Q: The target is an outer membrane lipoprotein from Hyphomicrobiales: MRTVRLLAASAALATLAGCQMAGPGSGPVVRAPSGVEGDWVGTDGVAVSRFSNGAFETYARDTGNKLAQGSYTMRDSRTIDITLTSLIRQTTSSVACSMATPSQLNCTSSTGNQFVLVRRSGVS

The starting antibody Fv, numbered sequentially along each chain, is: VH: QVQLVQSGAEVKKPGASVKVSCKASGYTFTYYLMNWMRQAPGQGLEWMGWIDPDDGDTKYADKFQGRVTFTLDTSISTAYMELSRLRSDDTAVYYCARREGVEVGALAYWGQGTLVTVSS VL: DVVMTQSPLSLPVTLGQPASISCRSSQSLVNLLDDTLLHWYLQKPGQSPQLLIYKASNRASGVPDRFSGSGSGTDFTLKISRVEAEDVGVYYCMQTLQAPFTFGQGTKLEIK

This is the structural model for those sequences.
């Protein structure tokens, strides 16, 4: 179960970046994912939150068990709206996050609770 | 049973470094965060940071950033805390404690403490 | 940083009488999973801290039922229904909602 944190799938992105560079041998460039996609951790160190293709999921860092699931939408490049259901409590809540930096999300739940998510390094 | 056994007391001069060990037993070492705290004589508890033995990820309290380093030897289930450029106000008992998972979310198991005395 | 404030800092109590310790946080300690990440510890003289209460109201294994925790949001209380001699020590509240994890100043419980 501990390896679930390391199994977060980054969607492979195939982009049709134009062959606009001057160098020989240039082909389509696959761009790294940007924005909110990937794994994020609370500064408390106990849970990993994953954003992938509109899905939002939270896993226990120690066991890999899924704790919550839901969806997100990008309101703009820095503002994320999340609907999330706790699998333990069977309650659904809303969270709004703003991207303070490319690696930090400042989040507020619909009941006013505040927390921070920090982007997990994608390099092991 | 879960047990955390720390290295013995140390006396250091200002400017030196100290490395405290914390040997874990009775559980799978890589499954739980290891936290470090300190307590100056007659004072309260202060969190220094954690290390994840699964991947080596760390979080340091800002006060210690740049002076503290957490390391591991997973082959012997041991965590280490090294504090450099010691000052007299670093005199304290240093504790390791295992963070429980999300069901409890607290530091349930503590080492016995290691007194580090920094004096000229 | 989340500031944790305990009161009283010194608590003399007669054996067999109740005791109550307050802890206040500078922000809500409720996480995205609706857990309240406030914990209580007892540090007996010469010992490491030991967990009494986790997530505001849950007794840790082996803790007598005379200890209870309550509260939500930012205001928390630890109660001891009948103080015994073995309860002497310093009580700390601690939050683990976000780093840096922070403790209250401690409440020293003594038998008077």
């Amino acid at each position: 179960m501990r390896t679930v944190r390391l199994l977060a799938a980054s969607a492979a992105l195939a982009t049709l970046a134009g062959c606009q560079m001057a160098g020989p041998g240039s082909g389509p460039v696959v761009r790294a994912p940007s924005g909110v996609e990937g794994d994020w951790v609370g500064t408390d160190g106990v849970a990993v939150s994953r954003f992938s293709n509109g899905a939002f999921e939270t896993y226990a860092r120690d066991t890999g068990n899924k704790l919550a699931q839901g969806s997100y939408t990008m309101r703009d490049s820095r503002t994320i709206d999340i609907t999330l259901t706790s699998l333990i409590r069977q309650t659904t809540s809303s969270v709004a996050c703003s991207m303070a930096t490319p690696s930090q999300l400042n989040c507020t739940s619909s009941t006013g609770n505040q927390f921070v998510l920090v982007r997990r390094s994608g390099v092991s | 049973q879960v047990q955390l056994v720390q290295s013995g007391a140390e006396v250091k001069k200002p400017g030196a470094s100290v490395k405290v060990s914390c040997k874990a037993s009775g559980y799978t070492f890589t499954y739980y965060l290891m936290n470090w705290m300190r307590q100056a004589p007659g004072q309260g508890l202060e969190w220094m940071g954690w290390i994840d033995p699964d991947d080596g990820d760390t979080k340091y309290a800002d006060k210690f950033q740049g002076r503290v380093t957490f390391t591991l030897d997973t082959s012997i289930s041991t965590a280490y805390m090294e504090l450099s450029r010691l000052r007299s106000d670093d005199t304290a008992v240093y504790y390791c404690a295992r963070r429980e998972g999300v069901e409890v979310g607290a530091l349930a198991y503590w080492g016995q403490g290691t007194l580090v005395t920094v004096s000229s | 940083d989340v500031v944790m404030t305990q009161s009283p800092l010194s608590l003399p109590v007669t054996l067999g009488q109740p005791a109550s310790i307050s802890c206040r946080s500078s922000q809500s300690l409720v996480n995205l999973l609706d857990d309240t990440l406030l914990h209580w510890y007892l540090q007996k003289p010469g010992q490491s801290p030991q967990l009494l209460i986790y997530k505001a109201s849950n007794r840790a294994s082996g803790v007598p039922d005379r200890f209870s925790g309550s509260g939500s949001g930012t205001d928390f209380t630890l109660k001891i229904s009948r103080v015994e001699a073995e309860d002497v020590g310093v009580y700390y509240c601690m939050q683990t909602l976000q780093a840096p994890f922070t403790f209250g100043q401690g409440t020293k419980l003594e038998i008077k």

A: All structures and effects on binding here are a model's predictions, presumably reasonable guesses but not measurements.

Q: What do HC D55N and HC E100Q do?

A: HC Asp55 forms a salt bridge with target Arg120, and HC Glu100 grazes target Val46. The mutant scores below the starting design, which remains the parent. It has no reliable predicted pose. Both amides remove negative charge, which may matter beside the target's arginines.

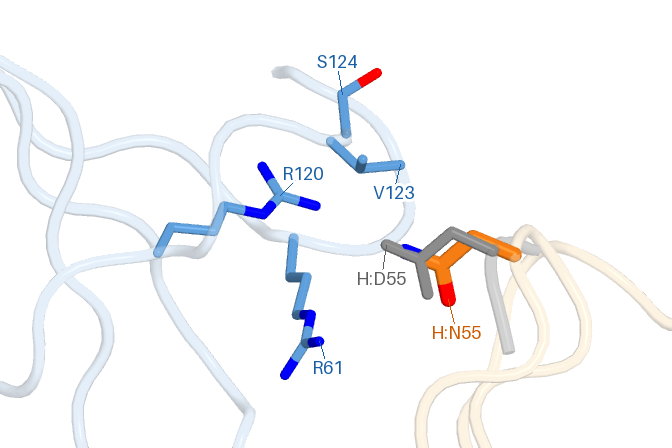
HC D55N near target Arg61 and Arg120, with the old side chain gray, the new one orange and target residues blue. Here and below, any dashes link polar atoms that lie close in one sampled model; a bond that most other predictions lack is treated as absent in the text.

Q: What about LC D34S with LC F101H?

A: LC Asp34 lies against target Arg89 and shares a backbone hydrogen bond with it, while LC Phe101 rests on target Asp44. This pair scores below the parent, with no dependable placement. Lost charge near the arginine or poorer ring packing could be responsible.

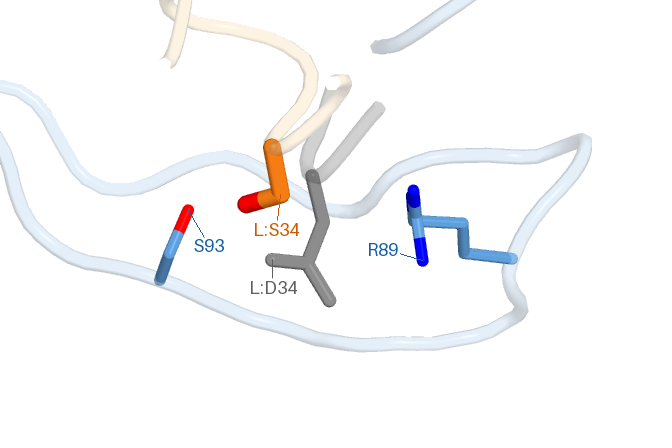
LC D34S beside target Arg89 and Ser93.

Q: And HC Y31W with HC D54Y?

A: HC Tyr31 brushes target Asp62, and HC Asp54 has no consistent partner. The mutant scores below the parent. Its pose is uncertain, so contacts cannot explain why.

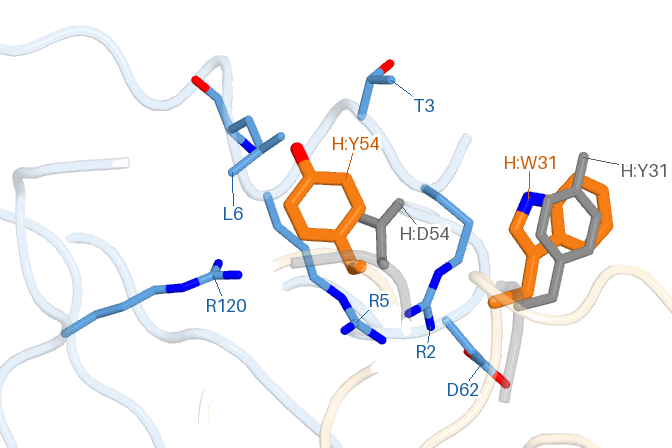
HC Y31W and HC D54Y overlaid on the parent's pose, near target Arg2, Arg5 and Asp62.

Q: How do HC Y31D, LC D34E and LC L97N fare?

A: HC Tyr31 skims target Asp62, LC Asp34 holds target Arg89, and LC Leu97 lightly touches target Asp44 and Gln114. This mutant scores far above the parent and replaces it.

The antibody shifts. HC Asp31 makes a backbone-to-backbone hydrogen bond with target Thr63, and LC Asn97 makes backbone hydrogen bonds with target Thr43 and Asp44, while LC Glu34 only grazes target Arg89 and its surroundings. HC Tyr32 settles on target Thr63, HC Leu33 moves from target Gly45 to Asp62, and HC Asp55 pairs with target Arg61. Smaller polar residues plausibly let these loops meet closely, though no single mutation can take the credit.

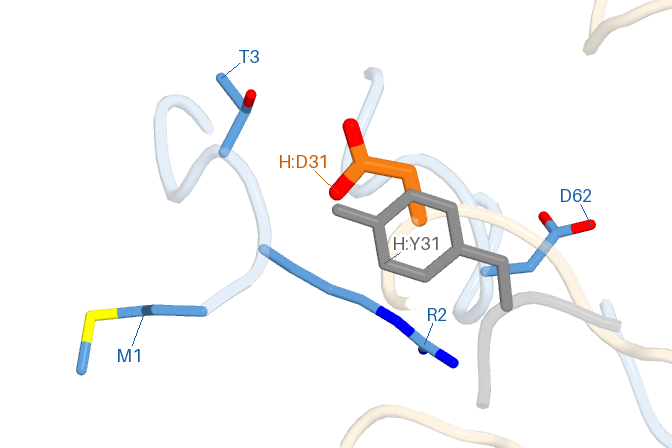
HC Y31D near target Met1, Arg2 and Asp62.

Q: What happens with HC D31H, HC L33N and HC D52E?

A: HC Asp31 bonds to target Thr63, HC Leu33 leans on target Asp62, and HC Asp52 forms a salt bridge with target Arg61. Together the mutations score below the parent. In a shifted pose, HC His31 hydrogen-bonds to target Arg2, but HC Asn33 and HC Glu52 hardly reach the target. Glutamate keeps the charge yet loses the bridge, suggesting that geometry matters too.

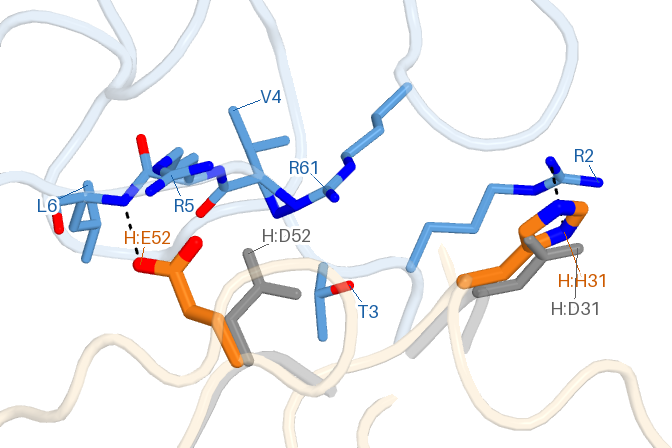
HC D31H and HC D52E near target Arg2 and Arg61, with the parent overlaid on the new pose.

Q: How about HC D57H and HC V102T?

A: HC Asp57 also pairs with target Arg61, and HC Val102 sits against target Asn65. The result scores far below the parent. The antibody moves, leaving HC His57 just touching target Ser121 and HC Thr102 against target Val46 and Ala60, and contacts with target Thr63 disappear. Removing an acid from the cluster around that arginine may loosen an anchor.

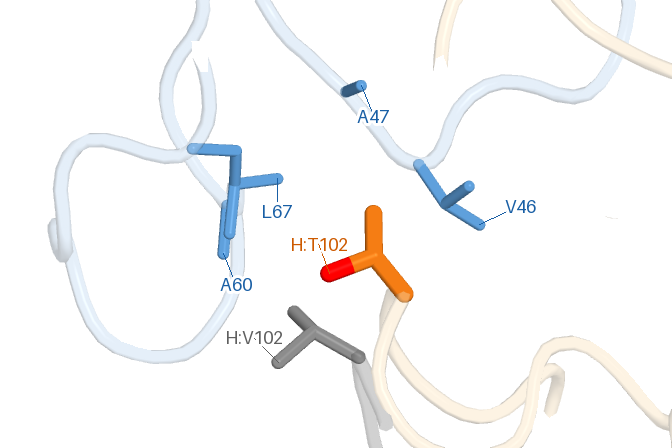
HC V102T near target Val46 and Ala60, with the parent overlaid on the new pose.

Q: What comes of HC R99H with LC T96Y?

A: HC Arg99 makes a salt bridge with target Asp62, while LC Thr96 brushes target Asp44. This one scores below the parent. HC His99 meets target Val46 and LC Tyr96 meets target Asp44, but the altered pose gives up contacts with target Asp62 and Thr63. Histidine, shorter and mostly neutral, probably cannot replace the bridge.

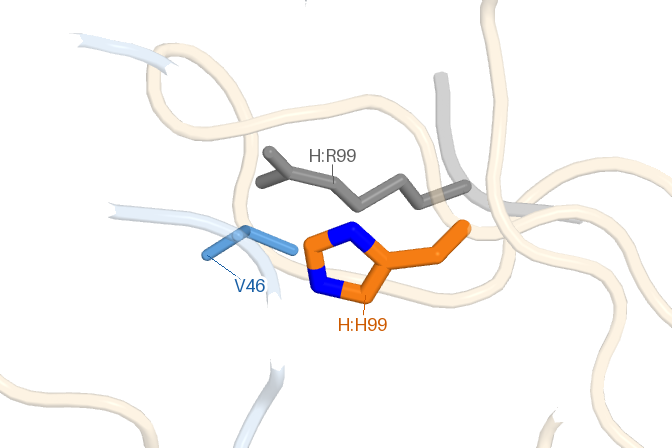
HC R99H beside target Val46, with the parent overlaid on the new pose.

Q: And HC R99S with HC E103Y?

A: HC Arg99 pairs with target Asp62, and HC Glu103 rests on target Ile88. The mutant scores far below the parent and has no trustworthy pose. Serine lacks arginine's reach and charge, and the tyrosine's bulk may also interfere.

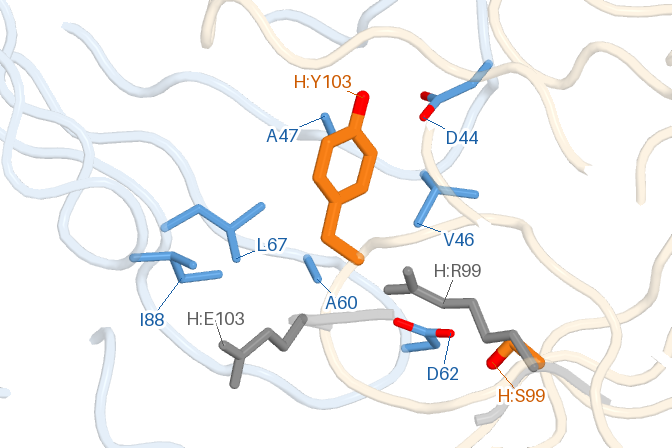
HC R99S and HC E103Y overlaid on the parent's pose, near target Asp62 and Ile88.

Q: What about HC Y32R and LC D35Y?

A: HC Tyr32 lies against target Thr63, and LC Asp35 forms a salt bridge with target Arg89. The combination scores below the parent. HC Arg32 gains a bridge to target Asp62, while LC Tyr35 trades one for packing against target Ile88 and Arg89. That trade, and the loss of HC Asp31's backbone bond, may outweigh the gain.

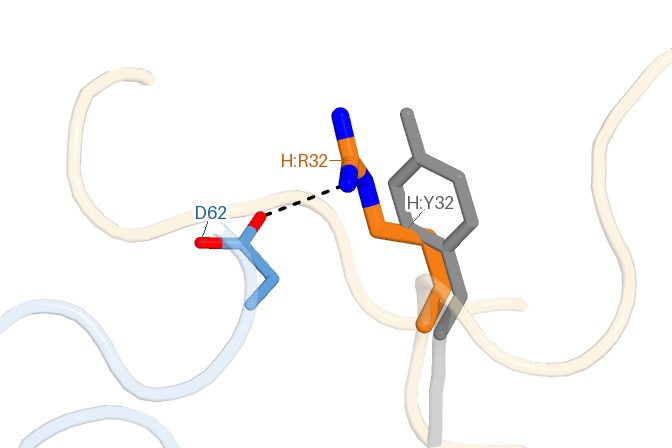
HC Y32R beside target Asp62, with the parent overlaid on the new pose.

Q: How do HC D31R, HC L33I and LC T96R compare?

A: HC Asp31 bonds to target Thr63, HC Leu33 contacts target Asp62, and LC Thr96 skims target Asp44. The mutant scores below the parent. HC Ile33 rests on target Arg61, which loses its bridge to HC Asp55, and neither new arginine finds a firm partner. Positive charge may be unwelcome near the target's own arginines.

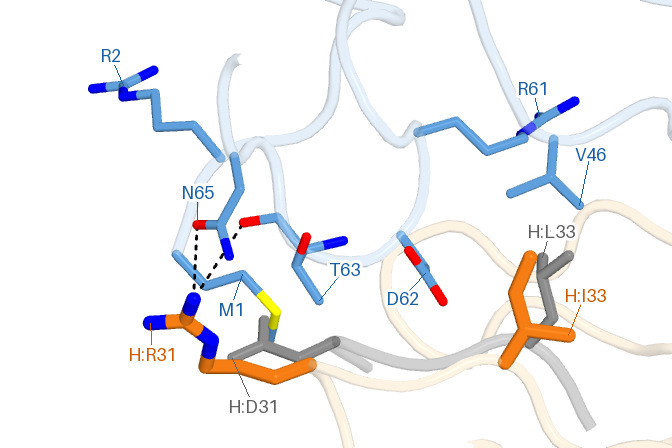
HC D31R and HC L33I near target Arg2, Arg61, Asp62 and Thr63.

Q: What do HC D31Y, HC R99G and LC Q98L do?

A: HC Asp31 and HC Arg99 hold target Thr63 and Asp62 respectively, and LC Gln98 leans on target Thr43. This mutant scores far below the parent. No reliable pose emerges, perhaps because contacts with two target loops are disturbed at once.

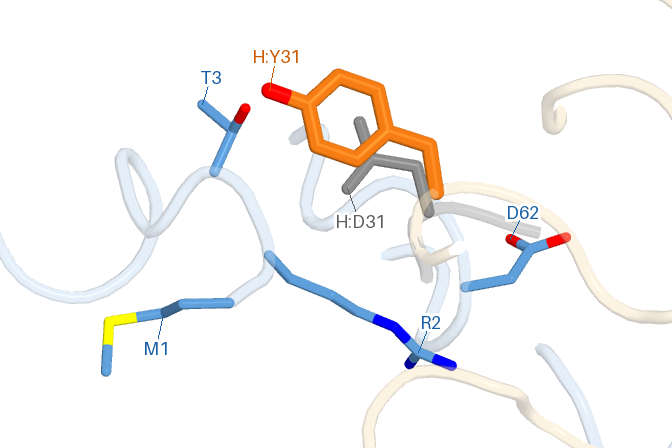
HC D31Y overlaid on the parent's pose, near target Arg2 and Asp62.

Q: And HC G101S with LC A99L?

A: HC Gly101 has no regular partner, and LC Ala99 bonds backbone to backbone with target Thr43. Scoring above the parent, this mutant takes its place. LC Leu99 keeps that bond and adds packing against target Asp44, while HC Ser101 still lacks a steady contact. The larger leucine is the likelier contributor, although serine could influence its loop's shape.

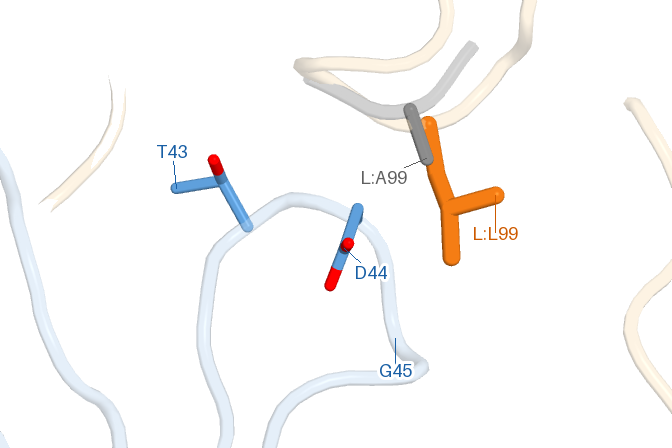
LC A99L beside target Thr43, Asp44 and Gly45.

Q: What happens with HC D31Y and LC E34G?

A: HC Asp31 bonds to target Thr63, and in this parent LC Glu34 hydrogen-bonds to target Thr111. The pair scores below the parent. HC Tyr31 merely brushes target Arg2, Asp62 and Thr63, while LC Gly34 makes a backbone hydrogen bond with target Arg89. That bond apparently fails to offset those lost.

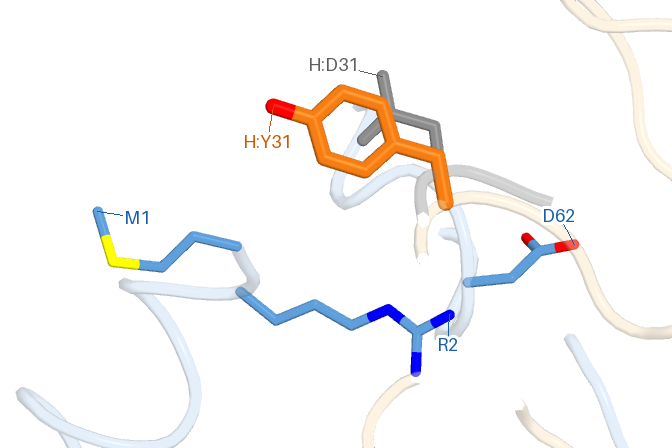
HC D31Y near target Met1, Arg2 and Asp62.

Q: How about HC R99Y with LC N97T?

A: HC Arg99 bridges to target Asp62, and LC Asn97 bonds to target Thr43 and Asp44. The mutant scores far below the parent. In a changed pose, HC Tyr99 lies on target Gly45 and Val46, and LC Thr97 keeps only the bond to target Thr43. Packing again seems a poor substitute for the salt bridge.

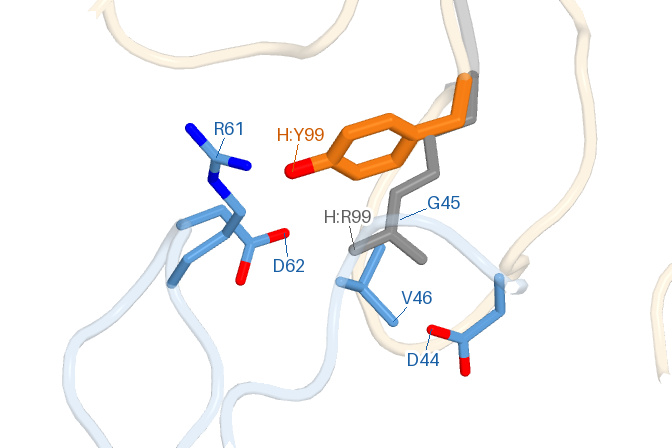
HC R99Y near target Gly45, Val46 and Asp62, with the parent overlaid on the new pose.

Q: What comes of HC E103D and LC L32M?

A: HC Glu103 contacts target Ile88, and LC Leu32 contacts target Phe115. This mutant scores above the parent, and both mutations are kept. HC Asp103 stays on target Ile88, while LC Met32 reaches target Phe56 as well as Phe115. LC Asn31 gains a backbone hydrogen bond with target Asn113, and LC Leu33 loses one with target Arg89. Flexible, unbranched methionine may fit the aromatic patch better, though its effect is not isolated.

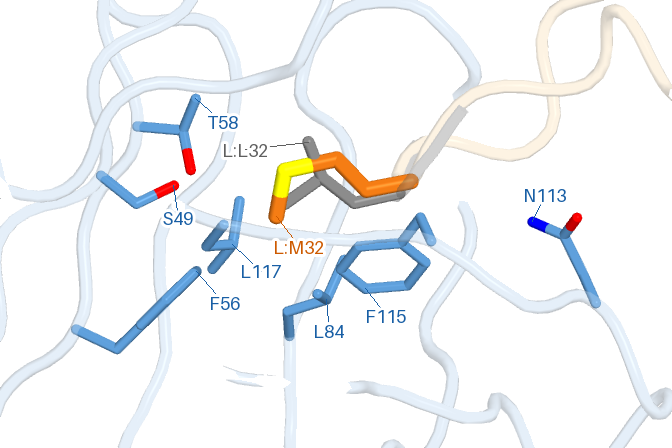
LC L32M near target Phe56, Asn113 and Phe115.

Q: Which design is best overall?

A: That last mutant, which scores far above the start. It carries HC Y31D, G101S and E103D, plus LC L32M, D34E, L97N and A99L: VH: QVQLVQSGAEVKKPGASVKVSCKASGYTFTDYLMNWMRQAPGQGLEWMGWIDPDDGDTKYADKFQGRVTFTLDTSISTAYMELSRLRSDDTAVYYCARRESVDVGALAYWGQGTLVTVSS VL: DVVMTQSPLSLPVTLGQPASISCRSSQSLVNMLEDTLLHWYLQKPGQSPQLLIYKASNRASGVPDRFSGSGSGTDFTLKISRVEAEDVGVYYCMQTNQLPFTFGQGTKLEIK

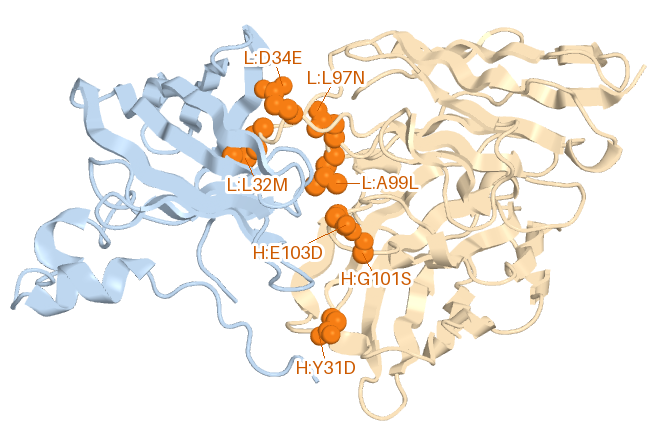
The final complex, with the target pale blue, the antibody pale orange and side chains that differ from the start as orange spheres.

Q: What does this target want from a binder?

A: The predictions favor matched charges on its loops: HC Asp52, Asp55 and Asp57 around target Arg61, HC Asp54 at target Arg2, LC Asp35 at target Arg89, and HC Arg99 at target Asp62. They also favor compact polar residues where backbones meet, with HC Asp31 at target Thr63 and LC Asn97 at target Thr43 and Asp44.

Hydrophobic side chains complete the modelled interface: LC Met32 on target Phe56 and Phe115, LC Leu33 and HC Val102 on target Leu67, and LC Leu99 and Phe101 against target Asp44.

The predictions argue against replacing HC Arg99, removing acids that face arginines, or putting bulky or basic residues at HC position 31. Since every mutant combines changes, these preferences for individual positions remain inferences.